A binder for this glycopeptide from Basidiomycota had to recognize a chemically mixed surface. Strands and loops set acidic groups and small polar side chains beside prolines and aromatic rings, and covering the nonpolar patches meant also displacing water from their polar neighbours. All structures and binding outcomes described here were computed, and none was measured.

The target sequence was: MYTLAFIFTLLFATVSFAGTHQVVFNSNCPTSYLQIPGHGNYKPGTYTFNGDVSAAIASAGPSCSVDGNNCASVEFTLNSAGTSTGDITLIPPHKSTSQVNFHMTPGGSGASCNDQNCGKDNAFYQPTDYSAQRYESSPDSGIVINFTC

The starting minibinder, 92 residues long, was: SNEEEDREVFKRMLKLARRIVRSFYFGQLDEAEELAEELLDALDEYEALGGPEDYIEEARDKAEAVLDALDTDDIDLRREAVLELSAAVHKQ

Co-folded model of the target and the binder:
């Protein structure tokens, strides 16, 4: 019994952690895109990824491009081995055209931006507006994103 | 304080890593190169502020690997390097 447990423990020690990351993207906007580099483009829905989700954006509004032009975007990275991040960006060519909020899971850190003047605590207006960036330390980090048009 | 400056540099490094990944995937290779160089400068600043040595060494190695990979025509090598850099920067 202990010999089998020892072998089983060694096998676990050699298996890389690949966290389970849930992305919940809710939108009633006419254009809605979740773009995940290396995975593709998605519509609103709930998705689970078994590896890191790097530099993704969710964008929605009356007339968004897939890259979030003409609308606000939620930018995020879900990382199993450390810090995950999320934010709302209004850096041009993004702009407020909808109500948007997000929060990271399980910690709940998030932001809300319902117009172009939601402030630097809630959105990036310039690349250096780091007060708008949110963090999550769980290896099973997730994000819940809501757009309302 | 050094703690506040430490956090500000770390926040900048996280943003740079995201911008590098996106610049690469959208074909902005010159920008990805410039951002990787900015990340190396940020890592030097983080080191001067007393940031974790092993983290900085790994992140620096991955940033240099991105620069090396951008000098090749191997798209798969570039992608691997960029994603490994992102993972290393976010590892703290």

The binder laid its first helix across the site, from the target's Tyr130 to its Pro37, while the end of its fourth helix met the target's Thr77, Asn79 and Thr83. Each design was made from, and compared with, the best one so far, called the reference.

The first design carried leucine in place of Phe10, isoleucine in place of Arg18, phenylalanine in place of Tyr25 and glutamate in place of Ala87. Predicted affinity fell. In the reference, the binder's Arg18 formed a salt bridge with the target's Asp87 and its Tyr25 rested on a target loop, whereas the other two residues only grazed the surface. The variant could not be placed reliably, and no single substitution could be blamed.

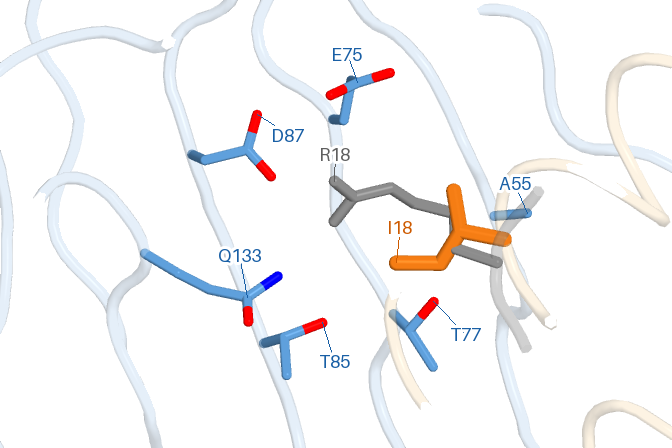
Isoleucine in place of Arg18 is shown near target Ala55, Glu75 and Asp87, with the old side chain gray, the new one orange and target residues blue. Here and below, any dashes link polar atoms that lie close in one sampled model; the text counts only contacts that most of the models share.

Leucine in place of Arg12, together with glutamate in place of Ala87, also lowered predicted affinity. The binder's Arg12 had lain against the target's Tyr130, and its Ala87 near the target's Asp52. Bringing one carboxylate toward another may have been costly, but no dependable model of the complex emerged to show it.

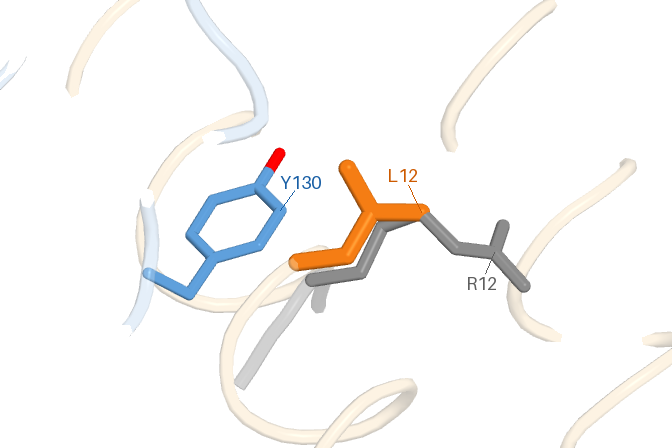
Leucine in place of Arg12 is shown beside target Tyr130.

With aspartate in place of Phe26 and glutamate in place of Leu83, predicted affinity held about level, and the reference stayed. On the first helix, a ring touching the target's Asp67 gave way to a like charge beside it. On the fourth, the new glutamate hydrogen-bonded to the target's Ser54. A penalty and a gain may have cancelled, or both may have been small.

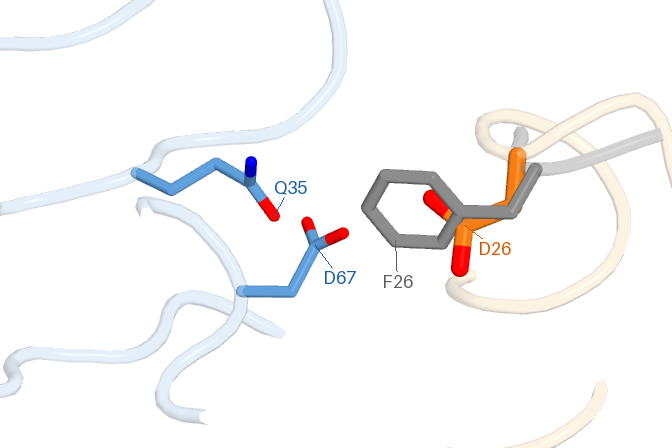
Aspartate in place of Phe26 is shown with target Gln35 and Asp67.

Isoleucine in place of Arg18, alone this time, left predicted affinity essentially unchanged and was not kept. The arginine had leaned on the target's Ala55 and Glu75 and paired with its Asp87, while isoleucine merely brushed the area. The salt bridge was apparently worth little overall, as often happens when charges must shed water to pair.

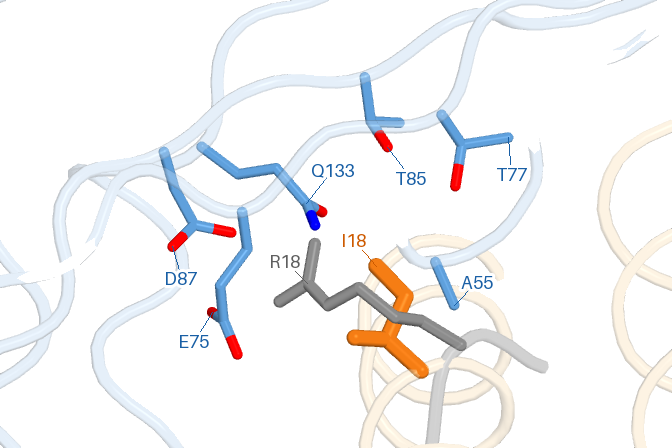
Isoleucine in place of Arg18 is shown among target Ala55, Glu75, Thr85 and Asp87.

When isoleucine stood in place of Tyr25, predicted affinity fell. The tyrosine, late in the first helix, had covered the target's Pro37 and Gly38, and the variant had no convincing bound arrangement. Proline and glycine offer a good resting surface for a flat aromatic ring, which a branched aliphatic side chain probably could not imitate.

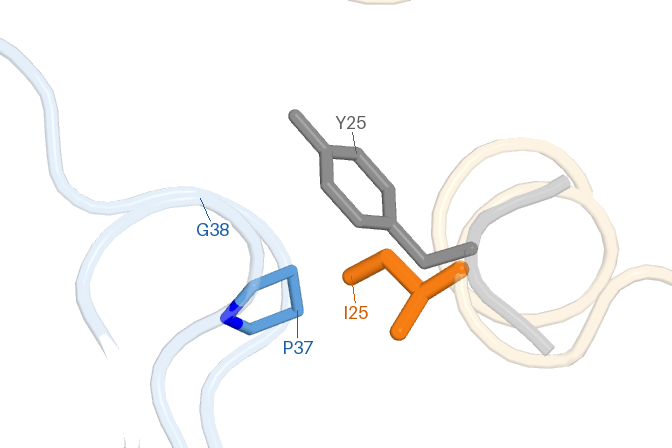
Isoleucine in place of Tyr25 is overlaid on the reference pose beside target Pro37 and Gly38.

The next design combined isoleucine in place of Met13, leucine in place of Arg22, glycine in place of Ser23 and serine in place of Ala87, and its predicted affinity fell. The binder's Arg22 had hydrogen-bonded to the target's Gln35 and Ala55 backbone, which a leucine side chain cannot do, and glycine tends to loosen a helix. With the variant's position uncertain, these possible causes could not be separated.

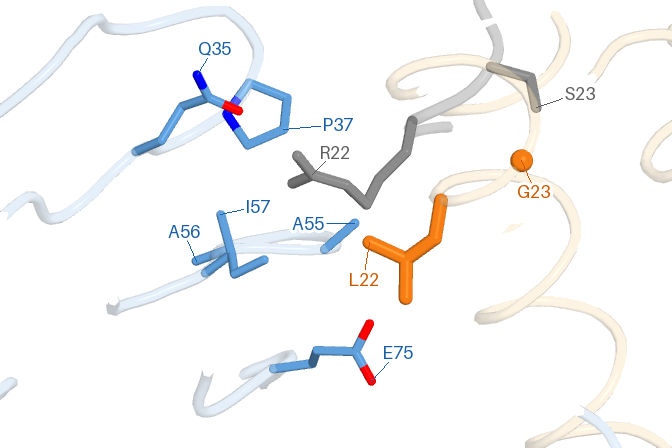
Leucine in place of Arg22 and glycine in place of Ser23 are shown near target Gln35, Ala55 and Ile57.

Arginine in place of Lys11, leucine in place of Ser86, glycine in place of Lys91 and isoleucine in place of Gln92 together brought a steep fall in predicted affinity. The binder's Lys11 had contacted the target's Tyr130 and Tyr135, and the backbone of its Gln92 had bonded to the target's Thr83. Two parts of the interface were thus altered at once, and no trustworthy pose showed which mattered.

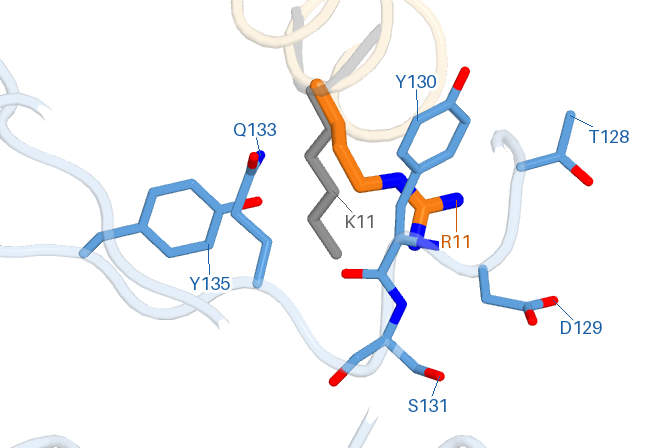
Arginine in place of Lys11 is overlaid on the reference pose near target Tyr130, Gln133 and Tyr135.

With leucine in place of Arg12 as the only substitution, predicted affinity fell sharply. The arginine had rested on the target's Tyr130, and without it the complex could not be modelled with confidence. A long cationic side chain suits an aromatic face and may also have suited the acidic site more generally, while leucine offered neither reach nor charge.

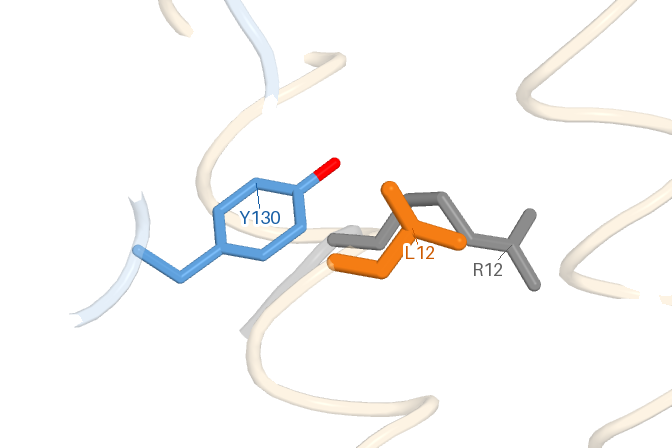
Leucine in place of Arg12 is shown with target Tyr130.

Phenylalanine in place of Tyr25 was then paired with serine in place of Ala87. Predicted affinity rose greatly, and this design became the reference. Local contacts explained little, since the ring still covered the target's Pro37 and Gly38 and the serine only skimmed its Asp52 and Asn79. Elsewhere, the binder's Lys15 and Arg18 gained hydrogen bonds to the target's Gln133 and Ala56 backbone, respectively. The binder's Glu8 took over from Arg12 against the target's Tyr130, and packing on the target's Tyr135 was lost.

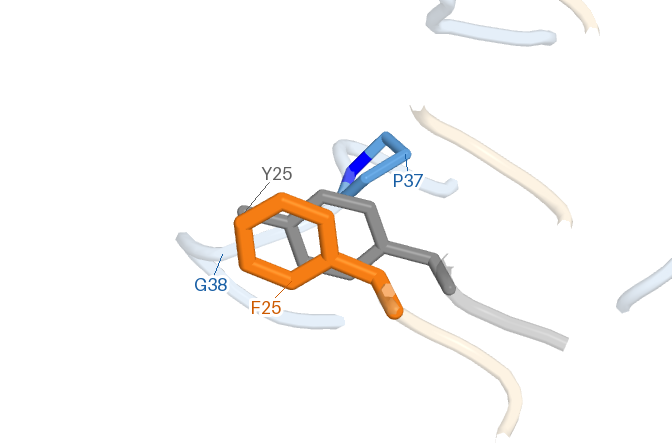
Phenylalanine in place of Tyr25 is shown beside target Pro37 and Gly38.

Tyrosine in place of Phe25, with the binder's Ser87 retained, caused a large fall in predicted affinity. The ring kept the target's Pro37 but lost its Gly38, and the binder shifted, giving up the bond from its Lys15 to the target's Gln133. Phenylalanine therefore mattered in this setting, perhaps because the extra hydroxyl could not be accommodated without moving the helix.

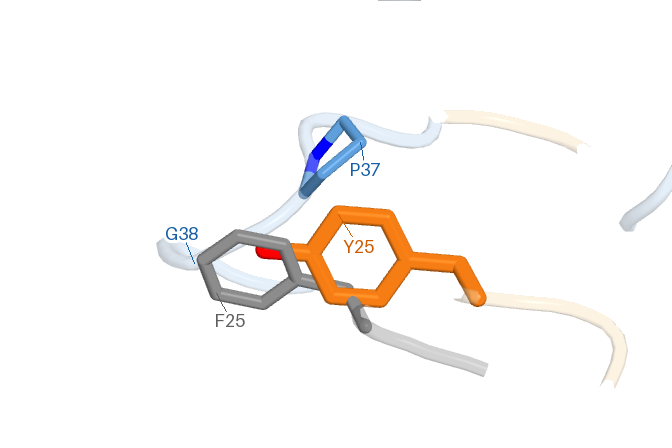
Tyrosine in place of Phe25 is shown beside target Pro37 and Gly38.

Threonine in place of Arg18 raised predicted affinity and was carried forward. The arginine had reached the backbone of the target's Ala56 and Phe76, whereas threonine simply sat against its Ala55. The binder's Phe10, Lys11 and Arg12 settled onto the target's Thr83, Tyr135 and Tyr130, respectively, although hydrogen bonds to the target's Gln35 and Gln133 disappeared. A small, partly polar residue may have let the helix seat better. Shortening alone seemed an incomplete explanation, as isoleucine had made no difference in the starting design.

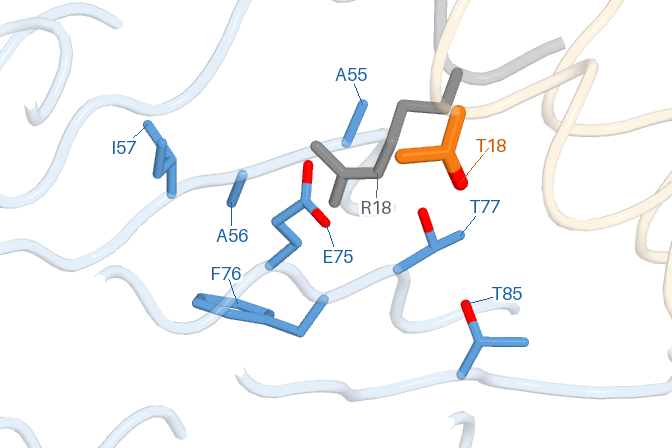
Threonine in place of Arg18 is shown near target Ala55, Ala56, Glu75 and Phe76.

With methionine in place of Arg22, predicted affinity fell a long way. In this reference the arginine lay on the target's Ile57, formed a salt bridge with its Glu75 and hydrogen-bonded to its His94. Methionine kept only the packing against that glutamate, and the binder's Ser87 lost bonds it had by then formed to the target's Asp52 and Asn79. The flexible, neutral chain seemingly gave nothing in return for these losses.

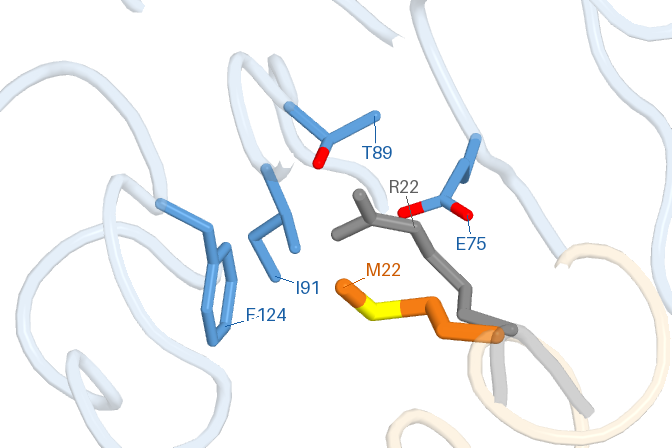
Methionine in place of Arg22 is shown near target Glu75, Ile91 and Phe124, with the old binder overlaid on the new pose.

Glutamate in place of Leu14 and aspartate in place of Lys15 sent predicted affinity far below the reference. The leucine had contacted the target's Thr85 and Tyr135, and the lysine had bridged its Glu75 and Asp87 while lying along its Phe124 and Tyr130. No reliable complex was obtained. Charge repulsion and lost nonpolar packing were both plausible causes.

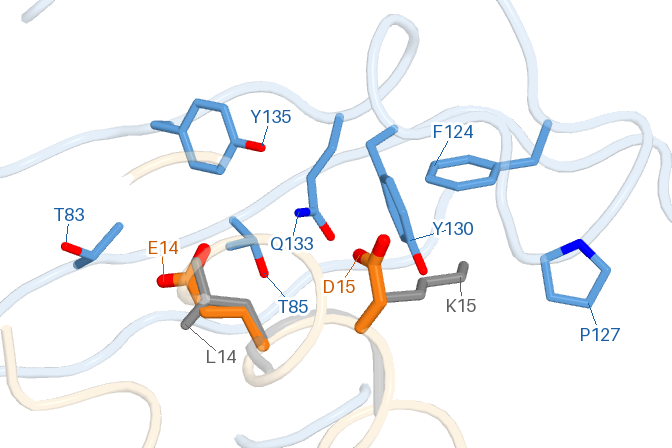
Glutamate in place of Leu14 and aspartate in place of Lys15 are overlaid on the reference pose near target Thr85, Phe124, Tyr130 and Tyr135.

Alanine in place of Lys91, in the binder's tail, produced a rise in predicted affinity and joined the reference. The lysine had made only glancing contact with the target's Asn79, Ala81 and Gly82, while alanine nestled against that loop at Ala81. A methyl group probably fitted there more easily than a long, mobile, charged chain.

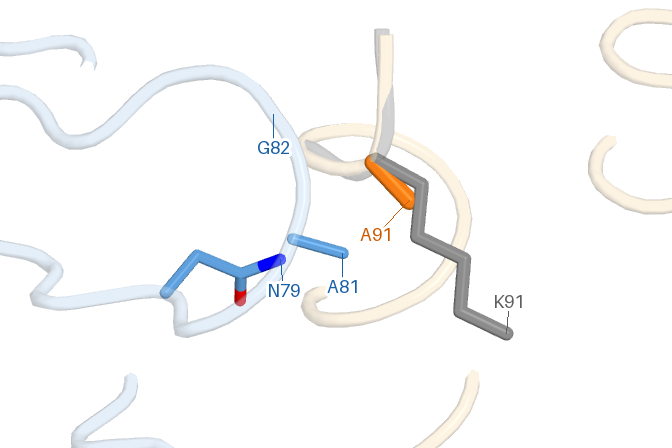
Alanine in place of Lys91 is shown with target Asn79, Ala81 and Gly82.

Another design had arginine in place of Lys15, isoleucine in place of Ala17, serine in place of Ala65 and glutamate in place of His90. Predicted affinity fell heavily. The contacts did not readily explain so large a change: arginine preserved the lysine's salt bridges, glutamate kept the backbone bond to the target's Thr83, and the other two made no lasting contact. The glutamate did trade packing on that threonine for a hydrogen bond to the target's Asn79, while the binder's Ser87 lost its bonds to the target's Asp52 and Asn79.

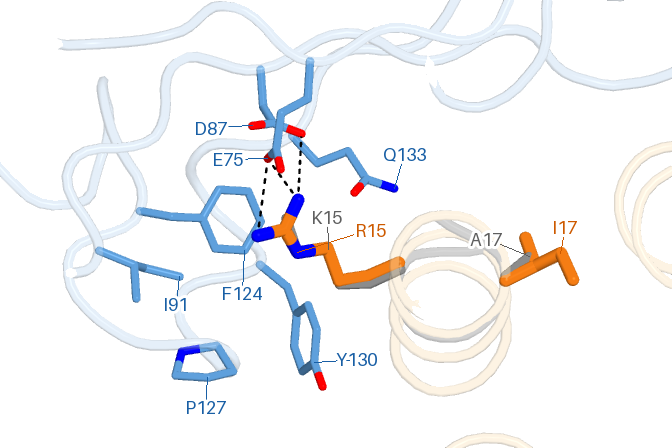
Arginine in place of Lys15 and isoleucine in place of Ala17 are shown with target Glu75, Asp87, Phe124 and Tyr130.

With alanine in place of Asp6, leucine in place of Arg22, valine in place of Phe24 and tyrosine in place of Phe25, predicted affinity rose, and all four were kept. Binder positions 6 and 24 had no persistent target contact before or after. Leucine gave up the arginine's polar bonds but fitted against the target's Ala55, Ile57 and Glu75, a broader footing than methionine had found. The tyrosine stayed on the target's Pro37 and now hydrogen-bonded to its Gly38 backbone, while the binder's His90 gained a bond to the target's Thr85. Since this leucine and this tyrosine had each appeared in poorer designs, their value probably depended on their neighbours, and no one substitution could take the credit.

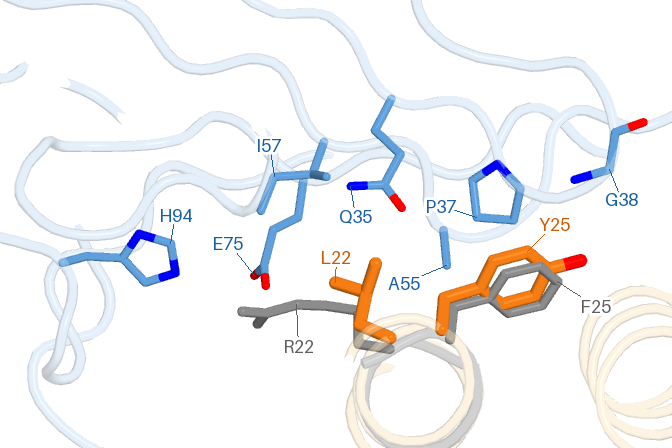
Leucine in place of Arg22 and tyrosine in place of Phe25 are shown near target Pro37, Gly38, Ala55, Ile57 and Glu75.

That design was the best overall, with a confidently modelled interface and a predicted affinity far above that of the start. Its sequence was: SNEEEAREVFKRMLKLATRIVLSVYFGQLDEAEELAEELLDALDEYEALGGPEDYIEEARDKAEAVLDALDTDDIDLRREAVLELSSAVHAQ

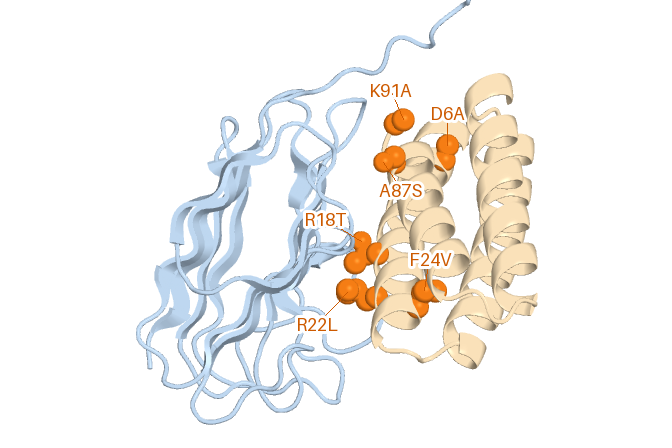
The whole final complex is shown with the target pale blue, the binder pale orange and the side chains that differ from the start as orange spheres.

The predictions favored a first helix that was cationic early and less polar further along. The binder's Lys11, Arg12 and Leu14 covered the target's Tyr130 and Tyr135, and its Lys15 paired with the target's Glu75 and Asp87. Binder position 18 did best with a small threonine against the target's Ala55. Position 22 took either a salt-bridging arginine or, in suitable company, a leucine on the target's Ile57. Position 25 called for an aromatic ring on the target's Pro37, with the hydroxyl's worth depending on context. Near the binder's end, the favored arrangement had Ser87 bonded to the target's Asp52, His90 and Gln92 bonded to the target's Thr83 backbone, and a compact alanine at position 91. The predictions argued against leucine at binder position 12, methionine at 22 and isoleucine at 25 and, less certainly because they were tried only in combination, against acidic residues at 14, 15, 87 and 90.